# A helical minibinder against a Bacteroidota HMA domain

An aspartate in an acidic loop, surrounded by the starting binder's tyrosines and arginines, is the landmark of this site. The target is an HMA domain-containing protein from Bacteroidota, and the sequence shown may be a single domain of it.

Target: MVEVFKTNVQENFNAEYLLHHLRQKFPECRINFDLDDCDRILRLEGPSVCSVTVAELLGIHGFTCAILD

Starting binder, 79 residues: NSEREAFEAYLRVQLRRAKRAYVRQGPAARPEYRRMLGILKRLAKAWGFTKREFIIIVFDVWDEVRAEARRRRRRGGGQ

Predicted complex (target, then binder):
């Protein structure tokens, strides 16, 4: 399953920091940011992606995260 | 159905060209890449693709181009 999110993550070091935590939470997922997109896209691809958990994790670190419709 | 597939193939060609150029040229090419991405996103919408469908294609292309770049670096470094 693939889930894509709009975020407000702008800087690479923030993306790398979040990726570290996301990969620990979702170790079976392929997780990437595309900060070149104006919506600062986050993709998770894997067997069990929980969008609520992803949004909460970003929110704890001060970033917004919403499902891309 | 075949029209949508033909457009998707065209879209992937354009995205590969844009991403390869960005990888080769580095940060200076970022504004041109973003402009092209915006154009292609709008065109995909006109062809009935959702934002989600477009973004998934962009990541597929990115994965391809990244894999190409890694293979080229290993061969260059190993020789």

All structures and outcomes here are computed, and none has been checked by experiment.

That aspartate is target Asp36, which meets binder Tyr22 on helix 1 and Arg30, Tyr33 and Arg34 on helix 2. Helix 3 lies against the target's strands, touching Val2, Val4, Phe33 and Ile41. Each mutant is made from the template, meaning the best design so far, and is compared with it. Mutations always refer to the binder.

## The strand face and the Asp36 loop

The first mutant carries W62M, and predicted binding rises sharply. Binder Trp62 rests against target Asn32 and Phe33, whereas Met62 lies against Asp34, further along the same strand. A slim, flexible side chain may fit this part of helix 3 more easily than a rigid indole. W62M enters the template.

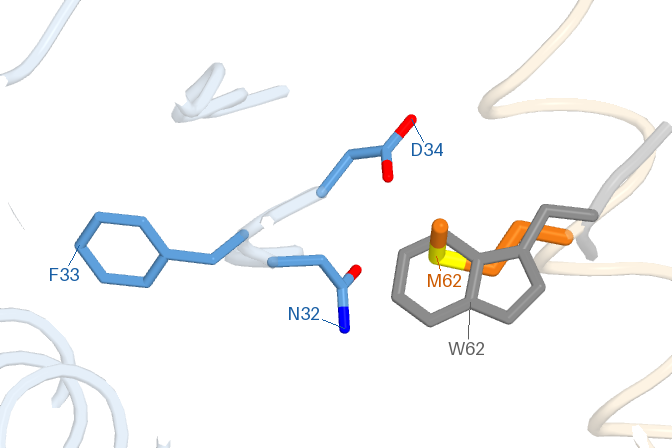
W62M beside target Asn32, Phe33 and Asp34, with the old side chain gray, the new one orange and target residues blue. In every panel, a dashed line is a polar contact in that particular model; the description keeps to bonds found in a majority of the models.

The binder is altered by R30K, and its modelled grip loosens. On helix 2, Arg30 forms a salt bridge with target Asp36 and a hydrogen bond to the backbone of Leu35. Lysine keeps the salt bridge but misses the backbone, which suggests that arginine's branched head offers more here than charge. The template keeps Arg30.

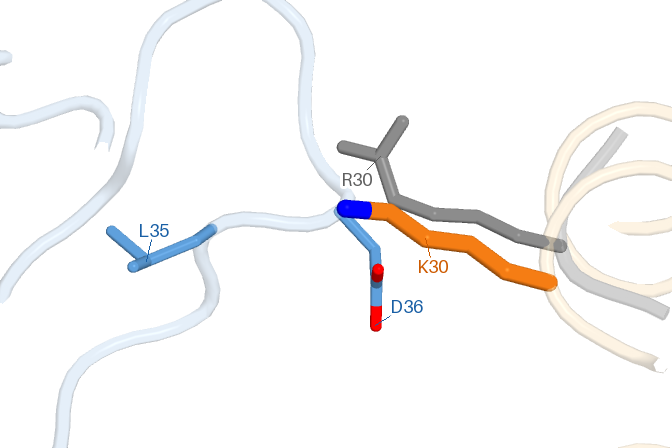
R30K with target Leu35 and Asp36.

After R34Q/D63A, computed binding deteriorates severely. In the template, Arg34 hydrogen-bonds to the backbone of target Asp36, and Asp63 on helix 3 pairs with target Arg30 and Arg43. Alanine cannot supply that charge pairing, but the mutant has no reliable placement on the target, and neither mutation can be singled out. Both are dropped.

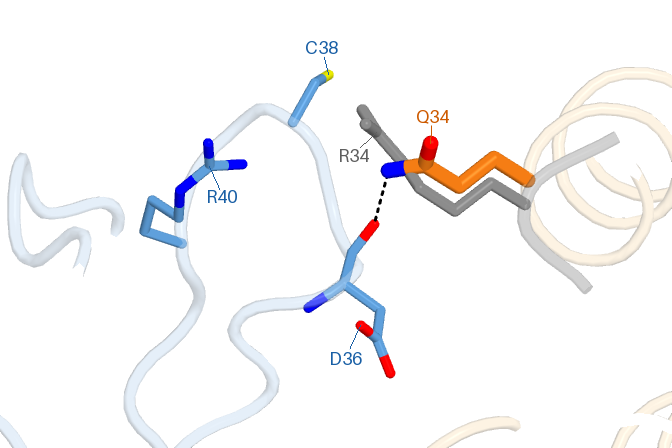
R34Q near target Asp36, Cys38 and Arg40.

## Helix 3 at Val4, Ile41 and Leu68

Under R52K/I55R, predicted affinity goes up. Binder Lys52 retains the hydrogen bond to the backbone of target Val2, adds a salt bridge with Glu3 and touches Val4. Arg55 covers target Ile41 and Leu68 as isoleucine does, while also reaching Val4 and pairing with Asp37 and Asp39. Those aspartates lose their bridges to binder Lys41 and Lys51, respectively.

Arginine plausibly suits a nonpolar patch with an acidic rim, since it has a hydrocarbon stem and a charged tip. The gain belongs to the pair, however, and both mutations are carried forward.

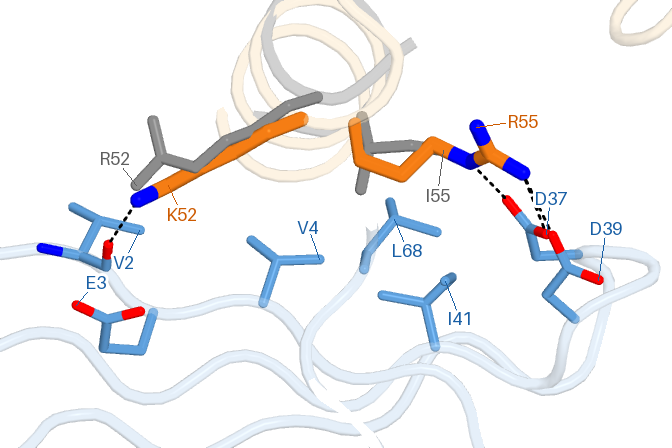
R52K/I55R with target Val2, Glu3, Val4, Asp37, Asp39, Ile41 and Leu68.

With K52Y, binding drops steeply in the model. Binder Lys52 engages target Val2, Glu3 and Val4, while the tyrosine mutant yields no trustworthy complex. A bulky, neutral ring probably cannot replace a flexible cation beside Glu3. Lys52 stays.

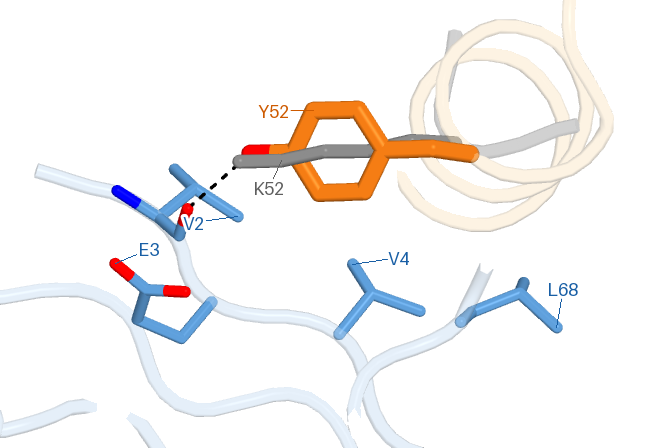
K52Y beside target Val2, Glu3, Val4 and Leu68.

The next mutant carries R55Y/F59V, and its predicted grip is much looser. Besides replacing Arg55, it removes binder Phe59, whose ring spans target Asn32, Phe33, Asp34, Ile41 and Arg43. The new contacts are uncertain, so lost charge at 55 and lost bulk at 59 are both possible causes. The template is unchanged.

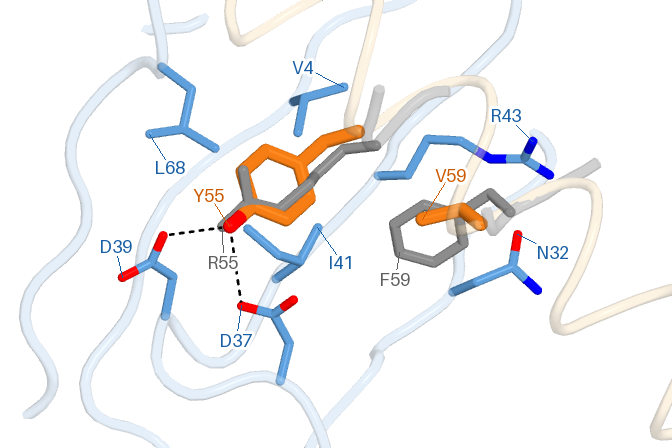
R55Y/F59V with target Val4, Asn32, Asp37, Asp39, Ile41, Arg43 and Leu68.

Modelled binding after R34L/K51Y deteriorates greatly. Binder Leu34 still touches target Asp36 but gives up the backbone hydrogen bond. Lys51 lies against target Leu68 and Asp69, whereas Tyr51 keeps Leu68 and hydrogen-bonds to Asp37 and Asp39.

The neighbours also change partners. Binder Lys52 picks up target Leu68 and Asp69, and Arg55 trades Val4, Asp39 and Leu68 for a salt bridge with Asp34. Disturbing Arg55 may cost more than the new bonds return, and neither mutation is kept.

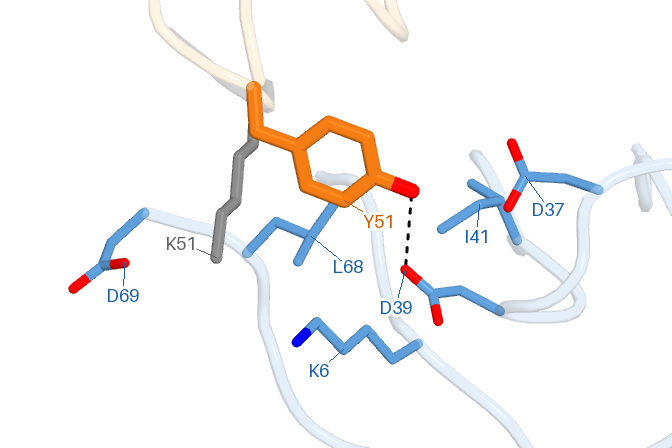
K51Y among target Asp37, Asp39, Leu68 and Asp69.

Under K52L/R55V, expected affinity goes far down. Binder Leu52 touches only target Val4, and Val55 only Leu68. The hydrogen bond to target Val2 disappears, as do these positions' salt bridges with Glu3, Asp37 and Asp39, although binder Lys41 regains Asp37. Nonpolar contact alone appears insufficient on this patch, and the pair is set aside.

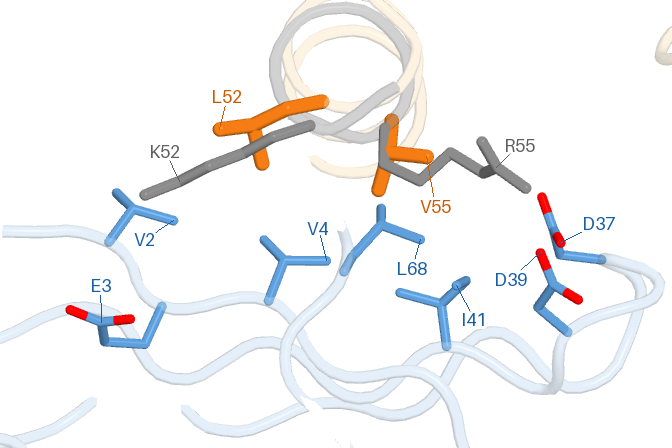
K52L/R55V with target Val2, Glu3, Val4, Asp37, Asp39, Ile41 and Leu68.

R55G is tried alone, and predicted binding drops heavily. Glycine has no side chain to cover the target's nonpolar patch or reach Asp37 and Asp39, and it may also weaken helix 3. No dependable bound arrangement emerges. This mutant isolates the importance of position 55, which remains arginine.

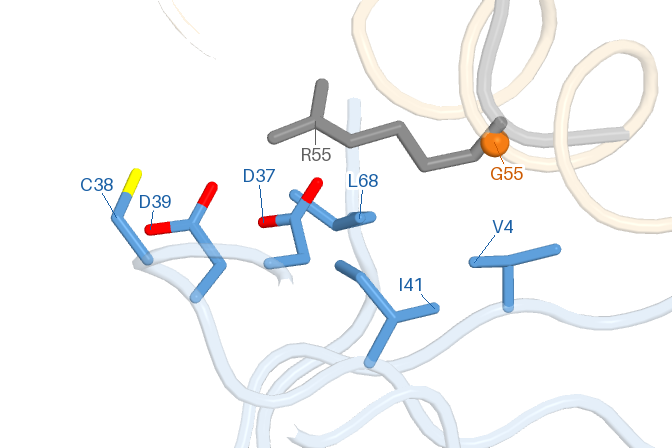
R55G facing target Val4, Asp37, Asp39, Ile41 and Leu68.

## Helices 1 and 2 around the acidic loop

The binder is altered by R34S/I56V, which greatly loosens its computed grip. Ser34 only grazes target Asp36, without arginine's bond to the backbone. On helix 3, Ile56 sits against target Val2, while the shorter Val56 just brushes Val2 and Val4. Contact thins at separate ends of the site, and either loss could matter. Neither mutation is retained.

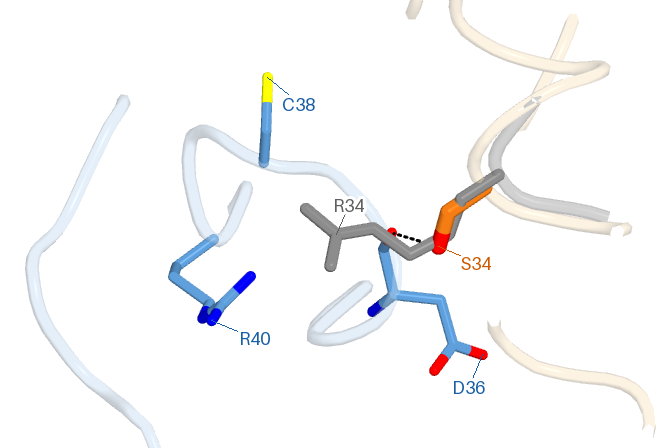
R34S near target Asp36, Cys38 and Arg40.

After K19R/G38E, predicted binding improves. On helix 1, Lys19 hardly reaches target Asp36, but Arg19 forms a salt bridge with it. On helix 2, Glu38 makes faint contact with target Cys38, where glycine has no lasting partner. The new bridge is an attractive explanation, though replacing a glycine could also steady the helix. Both mutations join the template.

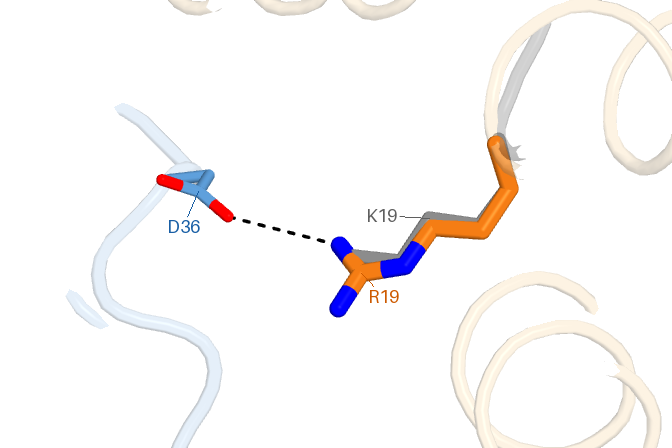
K19R beside target Asp36.

Under R30K/G76A, modelled affinity goes down. Binder Lys30 again keeps the salt bridge with target Asp36 and loses the hydrogen bond to the Leu35 backbone. Position 76, late in helix 3, has no persistent target contact in either form. The resemblance to R30K alone points to the lysine as the likely cause, and the template stands.

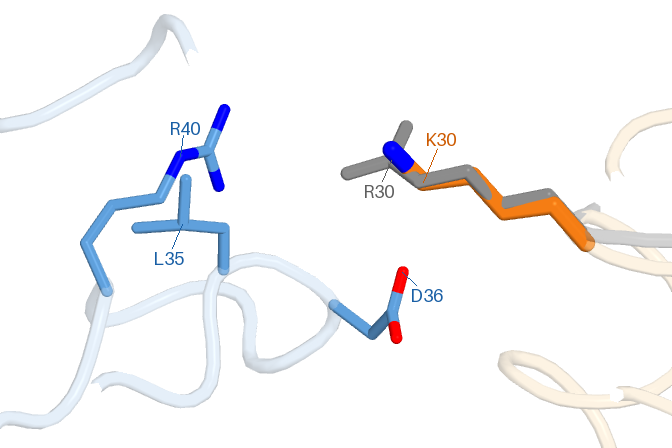
R30K with target Leu35, Asp36 and Arg40.

## Helix 3 along the strands

With D63I, binding falls sharply, according to the model. Binder Asp63 forms salt bridges with target Arg30 and Arg43, whereas isoleucine merely skims them and Asn32. At the loop, the bond to the target's Leu35 backbone passes from binder Arg30 to Arg34. This basic spot in an otherwise acidic site seems to need a negative partner, so Asp63 is retained.

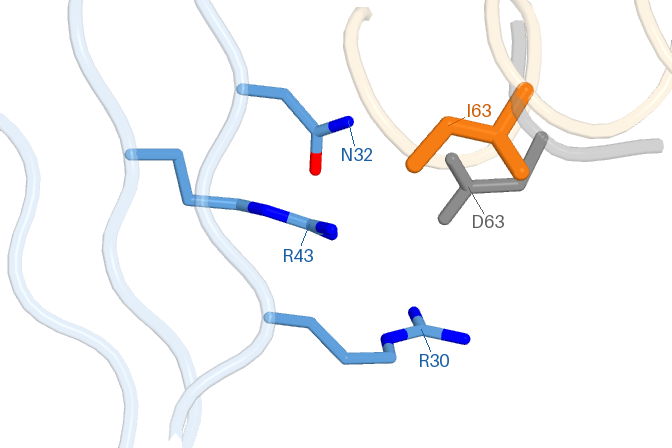
D63I opposite target Arg30, Asn32 and Arg43.

The binder next takes R55K/F59L, and its expected grip slackens greatly. Both mutations preserve chemical class, yet the binder can no longer be placed with confidence. Lysine may fail to span target Asp37 and Asp39 as arginine does, or leucine may cover less of the strands than phenylalanine. The mutant cannot separate these possibilities and is discarded.

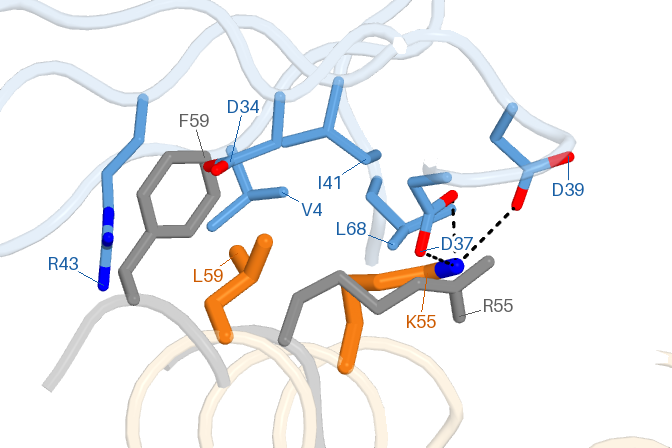
R55K/F59L with target Val4, Asp34, Asp37, Asp39, Ile41, Arg43 and Leu68.

Computed binding after K51T/R66M deteriorates markedly. In the template, Lys51 leans on target Leu68 and Asp69, and Arg66 makes only glancing contact with Asn32. The mutant's position on the target is unresolved, and these modest contacts do not explain so large a loss. Both basic residues stay.

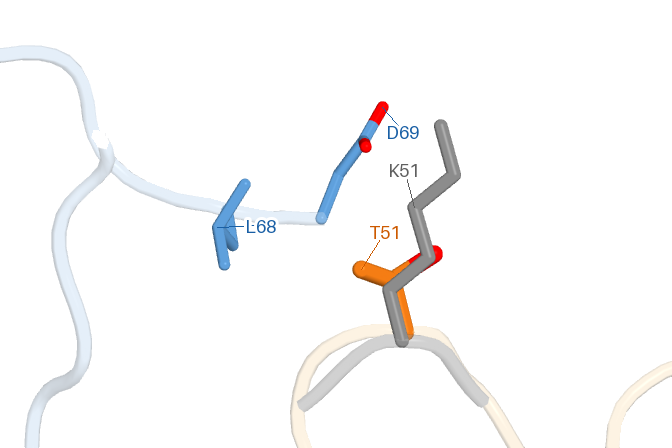
K51T beside target Leu68 and Asp69.

## The Asp36 loop and its surroundings

Under Y22I/Y33G, predicted affinity goes down. Both binder tyrosines flank target Asp36, and Tyr22 hydrogen-bonds to it. Ile22 scarcely touches it, and Gly33 has no stable contact. Binder Arg19 and Arg34 gain salt bridges with target Asp34 and Asp36, respectively, but the hydrogen bonds to the Leu35 and Asp36 backbone are lost. The rings may help position the binder around the loop, and the template keeps them.

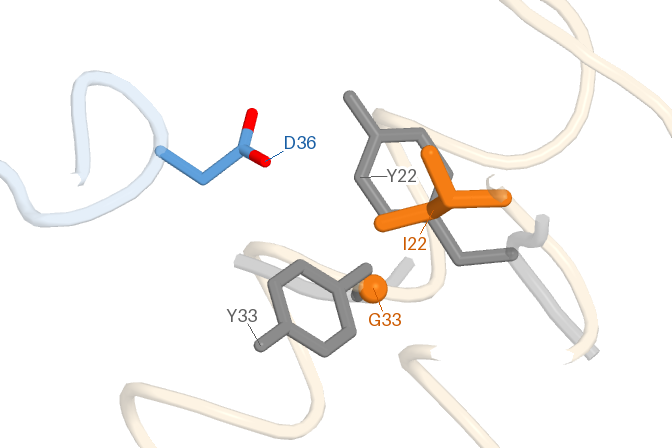
Y22I/Y33G around target Asp36.

Q25E is tried, and modelled binding holds about steady. Neither glutamine nor glutamate at this helix 1 position makes sustained contact with the target, which is consistent with the added charge mattering little. The template keeps Gln25.

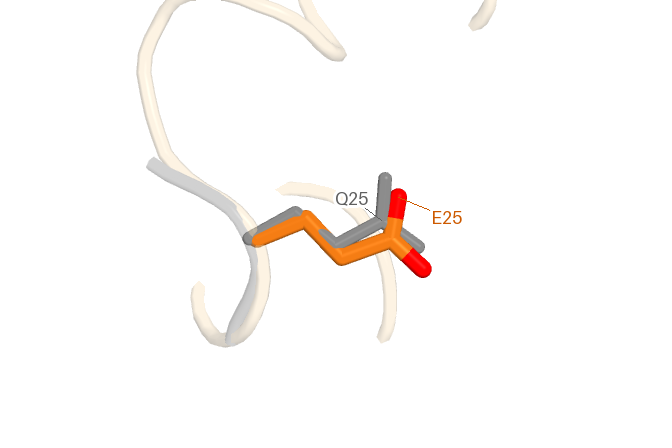
Q25E, with no target residue close enough to be drawn.

The binder is altered by M62W, and its predicted grip becomes much weaker. The reversion removes the methionine that lies against target Asp34, and the resulting complex is too uncertain to interpret. Together with W62M, it supports a preference for the slimmer side chain in different backgrounds. Met62 remains.

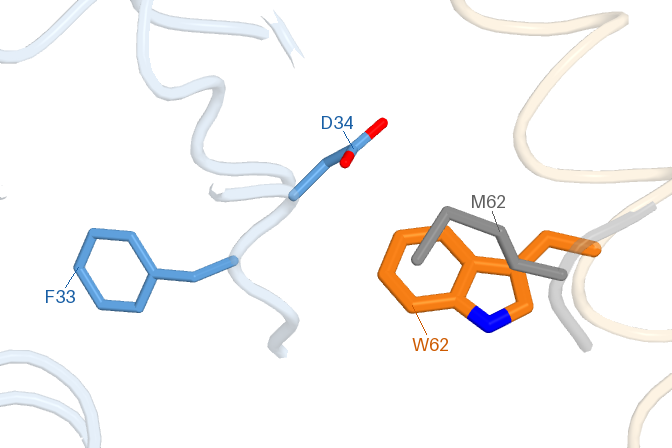
M62W beside target Phe33 and Asp34.

After F7Q/R34V, computed binding improves. Position 7 on helix 1 has no regular target contact before or after. Binder Val34 only brushes target Asp36 and gives up the hydrogen bond to its backbone, while binder Arg30 loses its bond to Leu35. Replacing Arg34 does, however, remove a positive charge close to target Arg40.

Relief of that repulsion may help, but it cannot be the whole explanation: glutamine, leucine and serine remove the same charge in mutants that fare far worse. Each of those has a different partner mutation, so the effects of Val34 and Gln7 remain unseparated. Both are adopted.

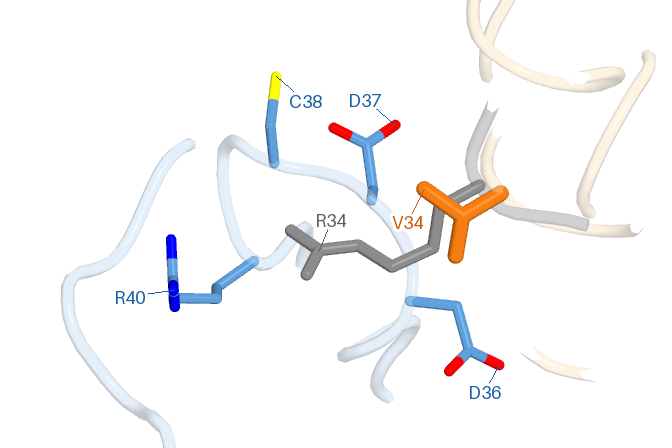
R34V near target Asp36, Asp37, Cys38 and Arg40.

## The whole interface

The best design overall is F7Q/K19R/R34V/G38E/R52K/I55R/W62M. Its modelled interface is confident, and it is predicted to bind far better than the starting binder.

Final binder: NSEREAQEAYLRVQLRRARRAYVRQGPAARPEYVRMLEILKRLAKAWGFTKKEFRIIVFDVMDEVRAEARRRRRRGGGQ

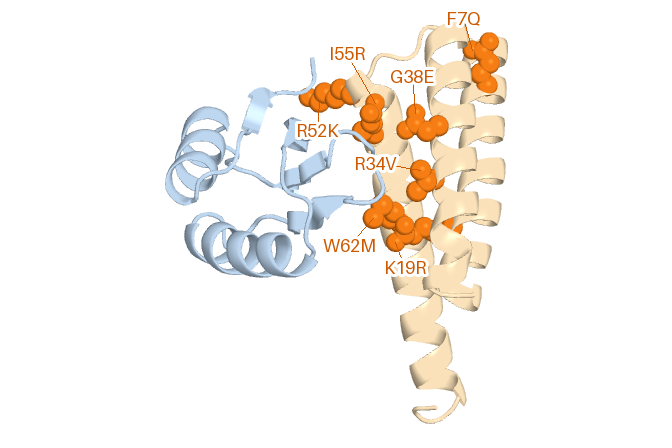
The final complex, with the target pale blue, the binder pale orange and side chains that differ from the start as orange spheres.

The predictions favor a helix 3 that follows the target's changing chemistry. Lys52 meets target Glu3 and the Val2 backbone, with Ile56 alongside on Val2. Arg55 crosses target Val4, Ile41 and Leu68 and pairs with Asp37 and Asp39. Further along, the favored binder has an aromatic Phe59 over the strands, a flexible Met62 against target Asp34, and an acidic Asp63 facing target Arg30 and Arg43. Single mutations support the choices at 52, 55, 62 and 63, while the evidence for Lys51, Ile56 and Phe59 comes only from pairs.

Around target Asp36, the predictions favor arginines at binder positions 19 and 30 and tyrosines at 22 and 33, although only Arg30 is tested alone. Position 34 can do without a positive charge, at least as valine alongside Gln7.

The changes to avoid, on the same computed evidence, are lysine at 30, tyrosine at 52, glycine at 55, tryptophan at 62 and a nonpolar residue at 63. Making 52 and 55 purely hydrophobic is also disfavored, since this part of the target appears to want long, basic side chains that both cover its nonpolar patch and reach the acids around it.